Client: Which surface of the target does this binder cover?

Consultant: The target is a DNA primase from Nitrosopumilales, possibly just one domain. The binder covers a patch of loops and nearby helices, where hydrophobic side chains lie beside arginines.

Client: Here is the target sequence: MEELTPQRVADILKDATKDIKQQTTEPKKVSEVDKQLADATSKVYNDLNETLEAVGLDSNNEQLFKVPISELVDKLSTQTGIKYLILDGIITQRLLDGANQSGIEYIVGHRIANVSNSDGVILKTFTELGIT

And this is the starting design, a 73-residue minibinder: SKPNADAVNKIAQAMVKYGFGPEAVAKFAQMVKEKKKDDITEKKVKRAEKALDIAKKLKLTPDEAVDQLDLVL

Predicted starting complex, target first:
Amino acid sequence: MEELTPQRVADILKDATKDIKQQTTEPKKVSEVDKQLADATSKVYNDLNETLEAVGLDSNNEQLFKVPISELVDKLSTQTGIKYLILDGIITQRLLDGANQSGIEYIVGHRIANVSNSDGVILKTFTELGIT
Amino acid sequence: SKPNADAVNKIAQAMVKYGFGPEAVAKFAQMVKEKKKDDITEKKVKRAEKALDIAKKLKLTPDEAVDQLDLVL
Repeated sequence: MEELTPQRVADILKDATKDIKQQTTEPKKVSEVDKQLADATSKVYNDLNETLEAVGLDSNNEQLFKVPISELVDKLSTQTGIKYLILDGIITQRLLDGANQSGIEYIVGHRIANVSNSDGVILKTFTELGIT
Repeated sequence: SKPNADAVNKIAQAMVKYGFGPEAVAKFAQMVKEKKKDDITEKKVKRAEKALDIAKKLKLTPDEAVDQLDLVL
């Protein structure tokens, strides 16, 4: 296993200027599901944005919890009744796997990354919902 | 510029502190160039360190960690 010294980090940064990457963009669509999610999301967004926290809402749009994203997977293992999960962060496959076990129907975040199988959970970004 | 390069270096060193390897650092460097992150303040460095703590605790991949850093920078 290599140890990354400050000099090694500097070398990596210098070398990285050679790489070129392709990027993809998401299409924007508005639906009745998007409208419901936007309504629920808008109620918490101002208190959530830039906090690196997540909020869980029940089927009545009532807040069940608000926790740092770093504690989210642990929280999902103990909390029941979550319908919406809204986070100031990235939606990943690991988060989605935990959400499936918790019965979560909707997840909203800033970006969706490395998700190969959403398995019936609806994923949206704040941008898709017209928030931001 | 030199102050921005220092900030980028600080974040890359924090990536190593949080257990990310050369692949993640290289992807971070590429993102900084592609997204033209040329005004990284000390406030943003602190936010990046907080984002890296999240990345470690959620076991984010190199690509995911760099996406998280892009959000806060």

Consultant: Its third and fourth helices supply most of the interface, reaching the target's Leu52, Ile69, Ile90, Arg94 and Arg111. Every structure and outcome here is a computed prediction, untested by experiment. Each variant is compared with the incumbent, the best design so far.

Client: What does the binder mutation L71Q do?

Consultant: The predicted effect is negative. Leu71, on the fourth helix, rests against the target's Gly89, His110 and Arg111. With glutamine the binder has no reliable placement, so this design may depend on that hydrophobic contact.

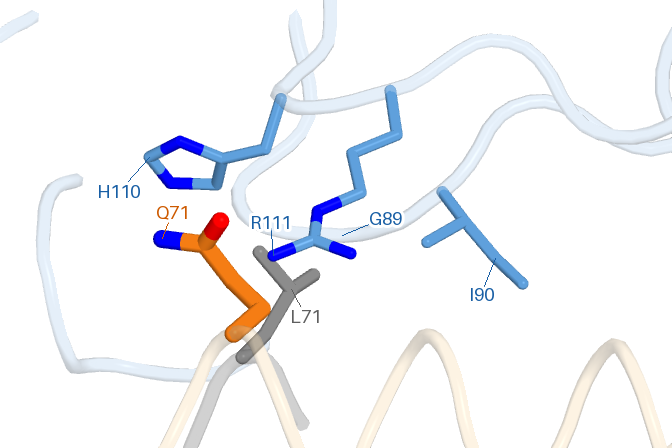
L71Q near target Gly89, Ile90, His110 and Arg111, with the old side chain gray, the new one orange and target residues blue. Only one of the repeated predictions is pictured each time, with dashes for its possible hydrogen bonds; the text follows the consensus of the predictions, so the two can differ.

Client: And F20W?

Consultant: It is predicted to be deleterious. Neither phenylalanine nor tryptophan at this binder loop position keeps in touch with the target, so contacts don't explain the result.

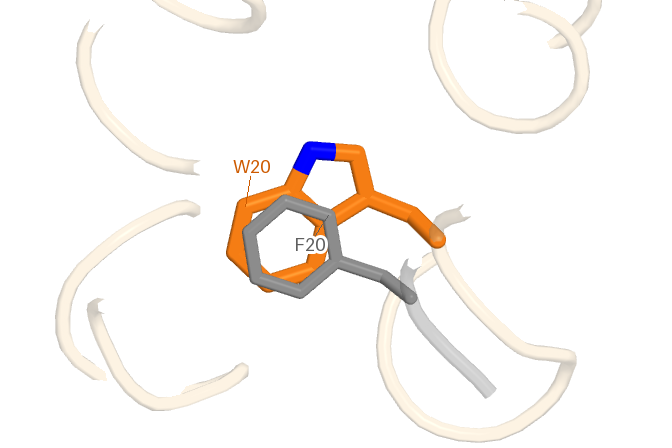
F20W, with no target residue close enough to draw.

Client: How does A51I fare?

Consultant: The predicted effect is strongly negative. Ala51, on the third helix, only grazes the target's Leu52, and isoleucine leaves the docking uncertain. There may be too little room for a branched side chain.

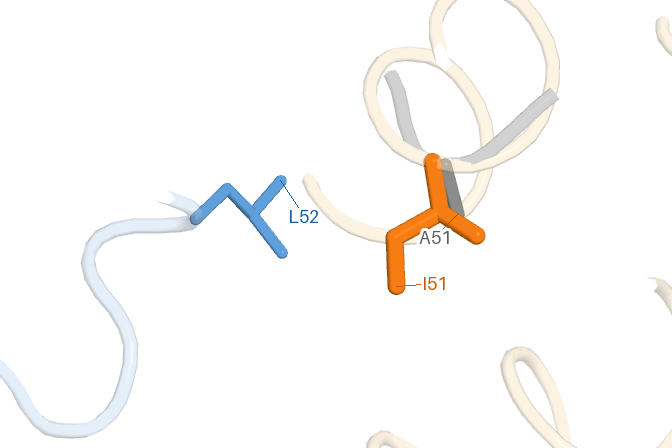
A51I beside target Leu52.

Client: What about Q13V with A29S?

Consultant: The pair is predicted to be neutral. These positions, on the first and second helices, make no lasting target contact before or after. The binder's Asp67 gains packing against the target's Arg111, to no evident benefit, and the starting design stays.

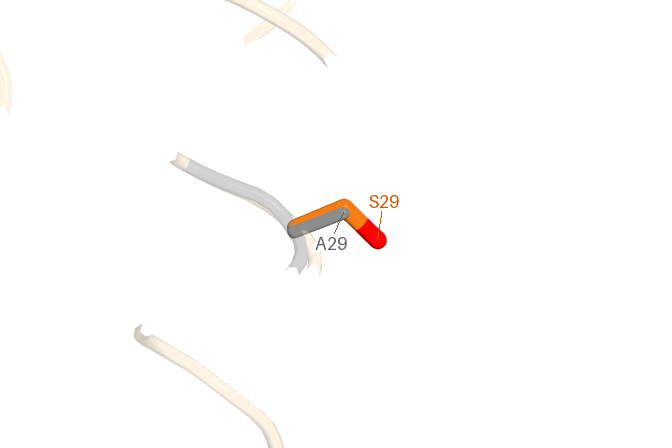
A29S, with no target residue within drawing range.

Client: Suppose we combine L60H and E64R.

Consultant: That is predicted to be highly deleterious. The binder's loop residue Leu60 brushes the target's Thr92 and Arg94, while Glu64, on the fourth helix, lies against Thr92 and forms a salt bridge with Arg94. The variant has no dependable pose. Charge repulsion is plausible, but the two mutations can't be separated.

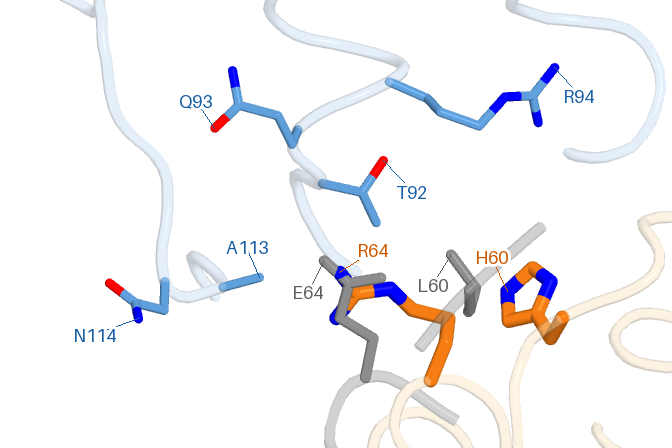
L60H and E64R near target Thr92, Gln93, Arg94, Ala113 and Asn114.

Client: What happens with L58I?

Consultant: The predicted effect is positive, making this the incumbent. Leu58, on the third helix, contacts the target's Ile69 and makes a backbone hydrogen bond to Arg94. Isoleucine keeps both and adds the target's Ser70, though binder Leu71 loses Gly89. Branching nearer the backbone may fit this spot better.

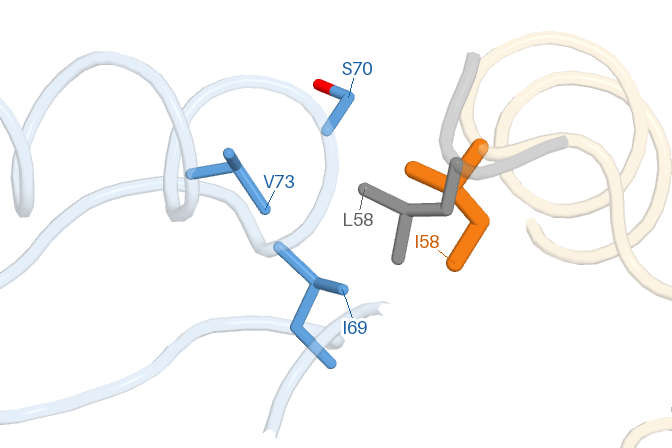
L58I with target Ile69, Ser70 and Val73.

Client: And D70H?

Consultant: It is predicted to be strongly deleterious. The binder's Asp70, on the fourth helix, leans on the target's Arg111 and forms a salt bridge with it. Histidine holds no consistent contact, which suggests the negative charge matters.

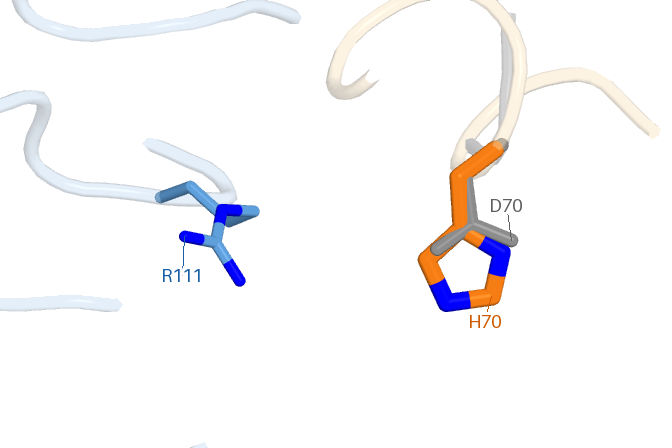
D70H beside target Arg111.

Client: What does D67L do?

Consultant: Its predicted effect is neutral, so it isn't kept. Asp67, on the same helix, touches the target's Ile90 and pairs with Arg111. Leucine trades that salt bridge for packing across Ile90, Arg111 and Ala113. The pose shifts, binder Asp70 and Leu71 stop packing against Arg111, and Leu71 also leaves Ile90. Gains and losses seem to cancel.

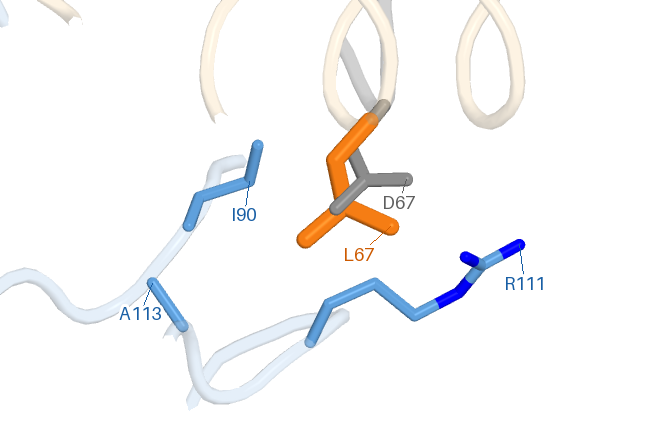
D67L among target Ile90, Arg111 and Ala113.

Client: How about E64Y?

Consultant: Here the predicted effect is negative. In the incumbent, Glu64 contacts the target's Thr92 and Ala113 and pairs with Arg94. Tyrosine keeps Ala113 and hydrogen bonds to the backbone of Asn114, but gives up the other two, while binder Leu71 loses Ile90. The new bond apparently can't compensate.

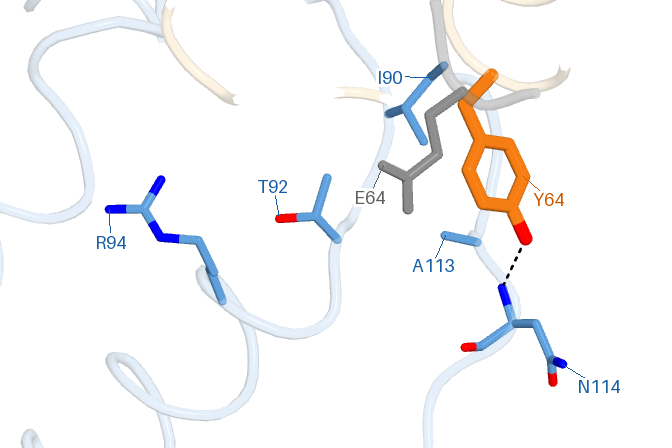
E64Y near target Ile90, Thr92, Arg94, Ala113 and Asn114.

Client: And D67L together with L71Q?

Consultant: The combination is predicted to be strongly beneficial and becomes the incumbent. Leu67 again replaces a salt bridge with packing on the target's Ile90, Arg111 and Ala113. Gln71 gives up leucine's contact with Ile90 but stays against His110 and Arg111, now hydrogen bonding to both. Binder Glu64 gains Ile90, and Asp70 loses its packing against Arg111.

D67L alone is neutral, and L71Q is deleterious in the starting design, so context matters. Perhaps Leu67 supplies the hydrophobic anchor, freeing position 71 for polar bonds.

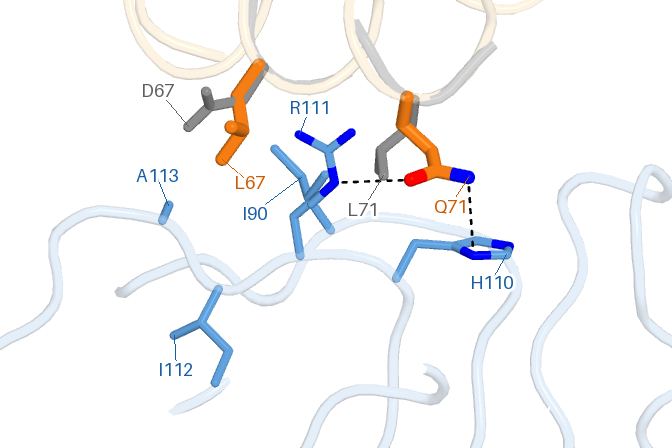
D67L and L71Q with target Ile90, His110, Arg111, Ile112 and Ala113.

Client: What about K59R?

Consultant: It is predicted to be neutral and is left out. Lys59, in a binder loop, only skims the target's Arg94. Arginine makes a backbone hydrogen bond to that residue but brings like charges close, which may offset it.

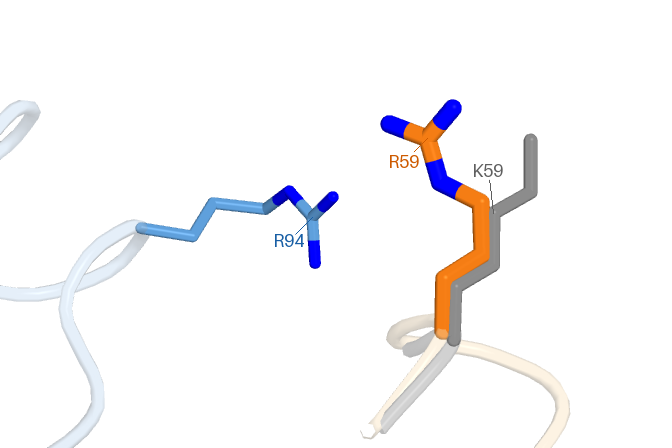
K59R beside target Arg94.

Client: How does Q68F fare?

Consultant: The predicted effect is positive, and the mutation is carried forward. Gln68, on the fourth helix, touches only the target's Ile90, whereas phenylalanine spans Leu52, Ile69 and Ile90. An aromatic ring plausibly suits that hydrophobic cluster better than an amide. The pose shifts, and binder Gln71 loses its hydrogen bonds to His110 and Arg111 while gaining contact with Gly89.

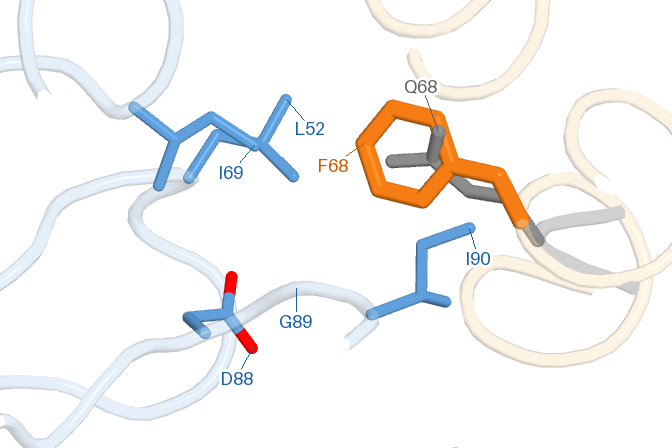
Q68F among target Leu52, Ile69, Asp88, Gly89 and Ile90.

Client: And Q71R?

Consultant: That is predicted to be highly deleterious. Gln71 now hydrogen bonds to the target's Asp88 and sits against Gly89 and His110. Arginine might seem a natural partner for Asp88, yet no convincing pose emerges. Its length, or its charge near the target's Arg111, may be responsible.

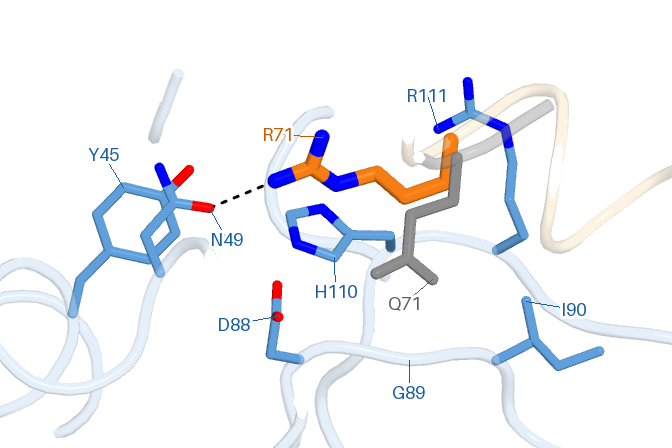
Q71R near target Tyr45, Asn49, Asp88, Gly89, Ile90, His110 and Arg111.

Client: What does L67H do?

Consultant: The predicted effect is sharply negative. Histidine retains leucine's contacts with the target's Ile90 and Ala113 but loses Arg111. It seems to offer neither leucine's hydrophobic fit nor aspartate's attraction to that arginine.

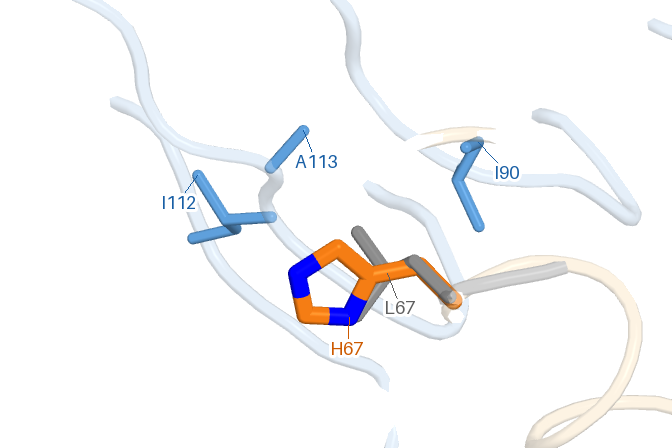
L67H with target Ile90, Ile112 and Ala113.

Client: And I58W?

Consultant: It is predicted to be deleterious. Tryptophan keeps the backbone bond to the target's Arg94 and exchanges Ser70 for Ile69, Leu72 and Leu95. However, binder Glu64 comes away from Ile90 and Thr92, so the bulky ring may gain its contacts at a neighbor's expense.

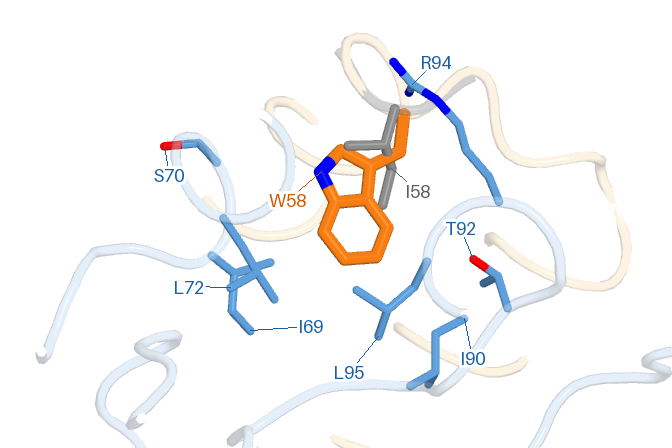
I58W among target Ile69, Ser70, Leu72, Ile90, Thr92, Arg94 and Leu95.

Client: What happens with A51L?

Consultant: The predicted effect is strongly negative. Alanine's faint contact with the target's Leu52 disappears, and leucine finds no stable partner. As with isoleucine, extra bulk seems unwelcome, though the contacts don't reveal why.

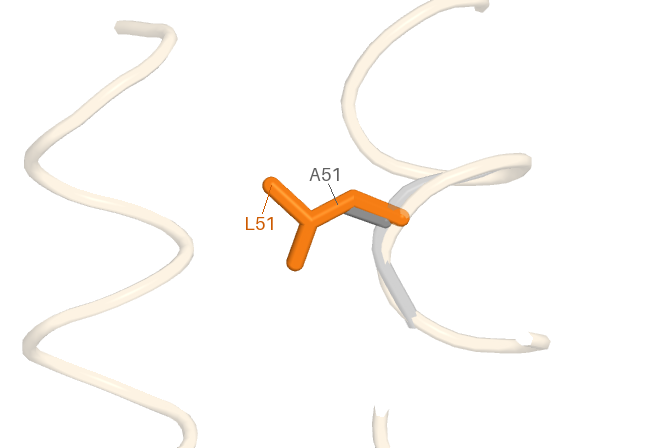
A51L, with no target residue near enough to show.

Client: How about L67A with F68P?

Consultant: Together they are predicted to be highly deleterious, leaving the binder's position unresolved. Leu67 and Phe68 between them cover the target's Leu52, Ile69, Ile90, Arg111 and Ala113. Both side chains shrink, and proline tends to break helices, but neither mutation can be singled out.

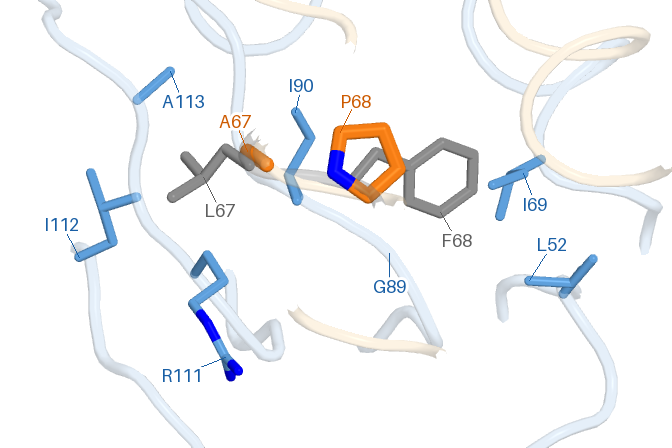
L67A and F68P near target Leu52, Ile69, Gly89, Ile90, Arg111, Ile112 and Ala113.

Client: And L67R?

Consultant: Its predicted effect is strongly negative. Leucine's packing on the target's Ile90, Arg111 and Ala113 gives way to an uncertain pose. A positive charge is probably ill suited to a hydrophobic spot bordered by Arg111.

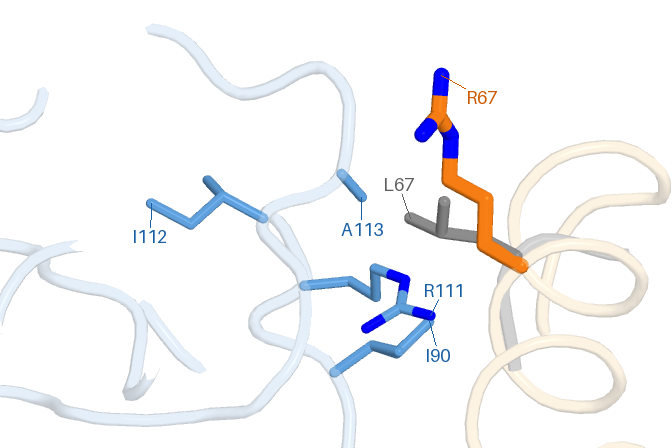
L67R with target Ile90, Arg111, Ile112 and Ala113.

Client: What about A51G with Q71R?

Consultant: This is predicted to be highly deleterious, with no trustworthy docking. Glycine removes the methyl group near the target's Leu52, and arginine replaces the glutamine bonded to Asp88. Q71R alone has a similar outcome, so we learn little about glycine.

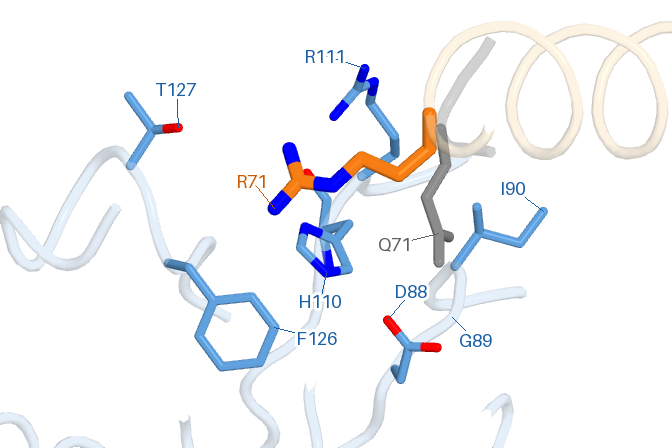
Q71R near target Asp88, Gly89, Ile90, His110, Arg111, Phe126 and Thr127.

Client: Which design comes out best overall?

Consultant: The one carrying L58I, D67L, Q68F and L71Q. Its modelled interface is confident, and the predicted effect relative to the start is strongly positive.

Its sequence is: SKPNADAVNKIAQAMVKYGFGPEAVAKFAQMVKEKKKDDITEKKVKRAEKALDIAKKIKLTPDEAVLFLDQVL

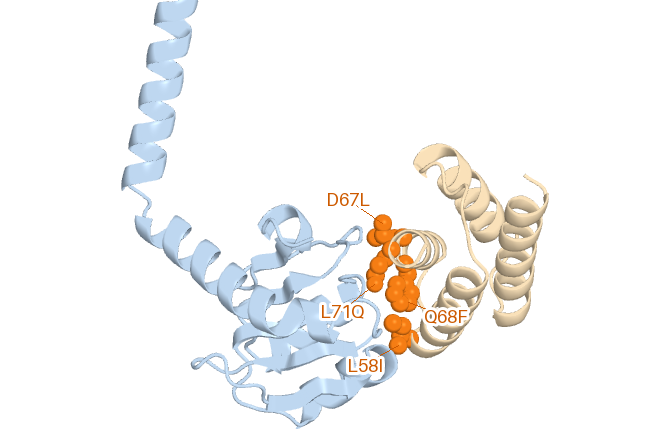
The final complex, with the target pale blue, the binder pale orange and side chains that differ from the start as orange spheres.

Client: So what does this target want from a binder?

Consultant: The predictions favor a hydrophobic center. Binder Phe68 spans the target's Leu52, Ile69 and Ile90, and Leu67 covers Ile90, Arg111 and Ala113. Medium-sized aliphatic side chains extend it, with Ile54 against Leu52, Ile69 and Ser70, and Ile58 against Ser70.

Around that, they favor matched polar groups: binder Asp70 paired with the target's Arg111 and, alongside Leu67, Gln71 bonded to Asp88. Glutamate remains preferred at binder position 64, against the target's Ile90 and Thr92. Binder Arg47 also pairs with Asp88, and Lys50 rests on Leu52, though no variant tests either.

The predictions argue against bulk at binder position 51, tryptophan at 20 or 58, tyrosine at 64, histidine at 67 or 70, and arginine at 67 or 71.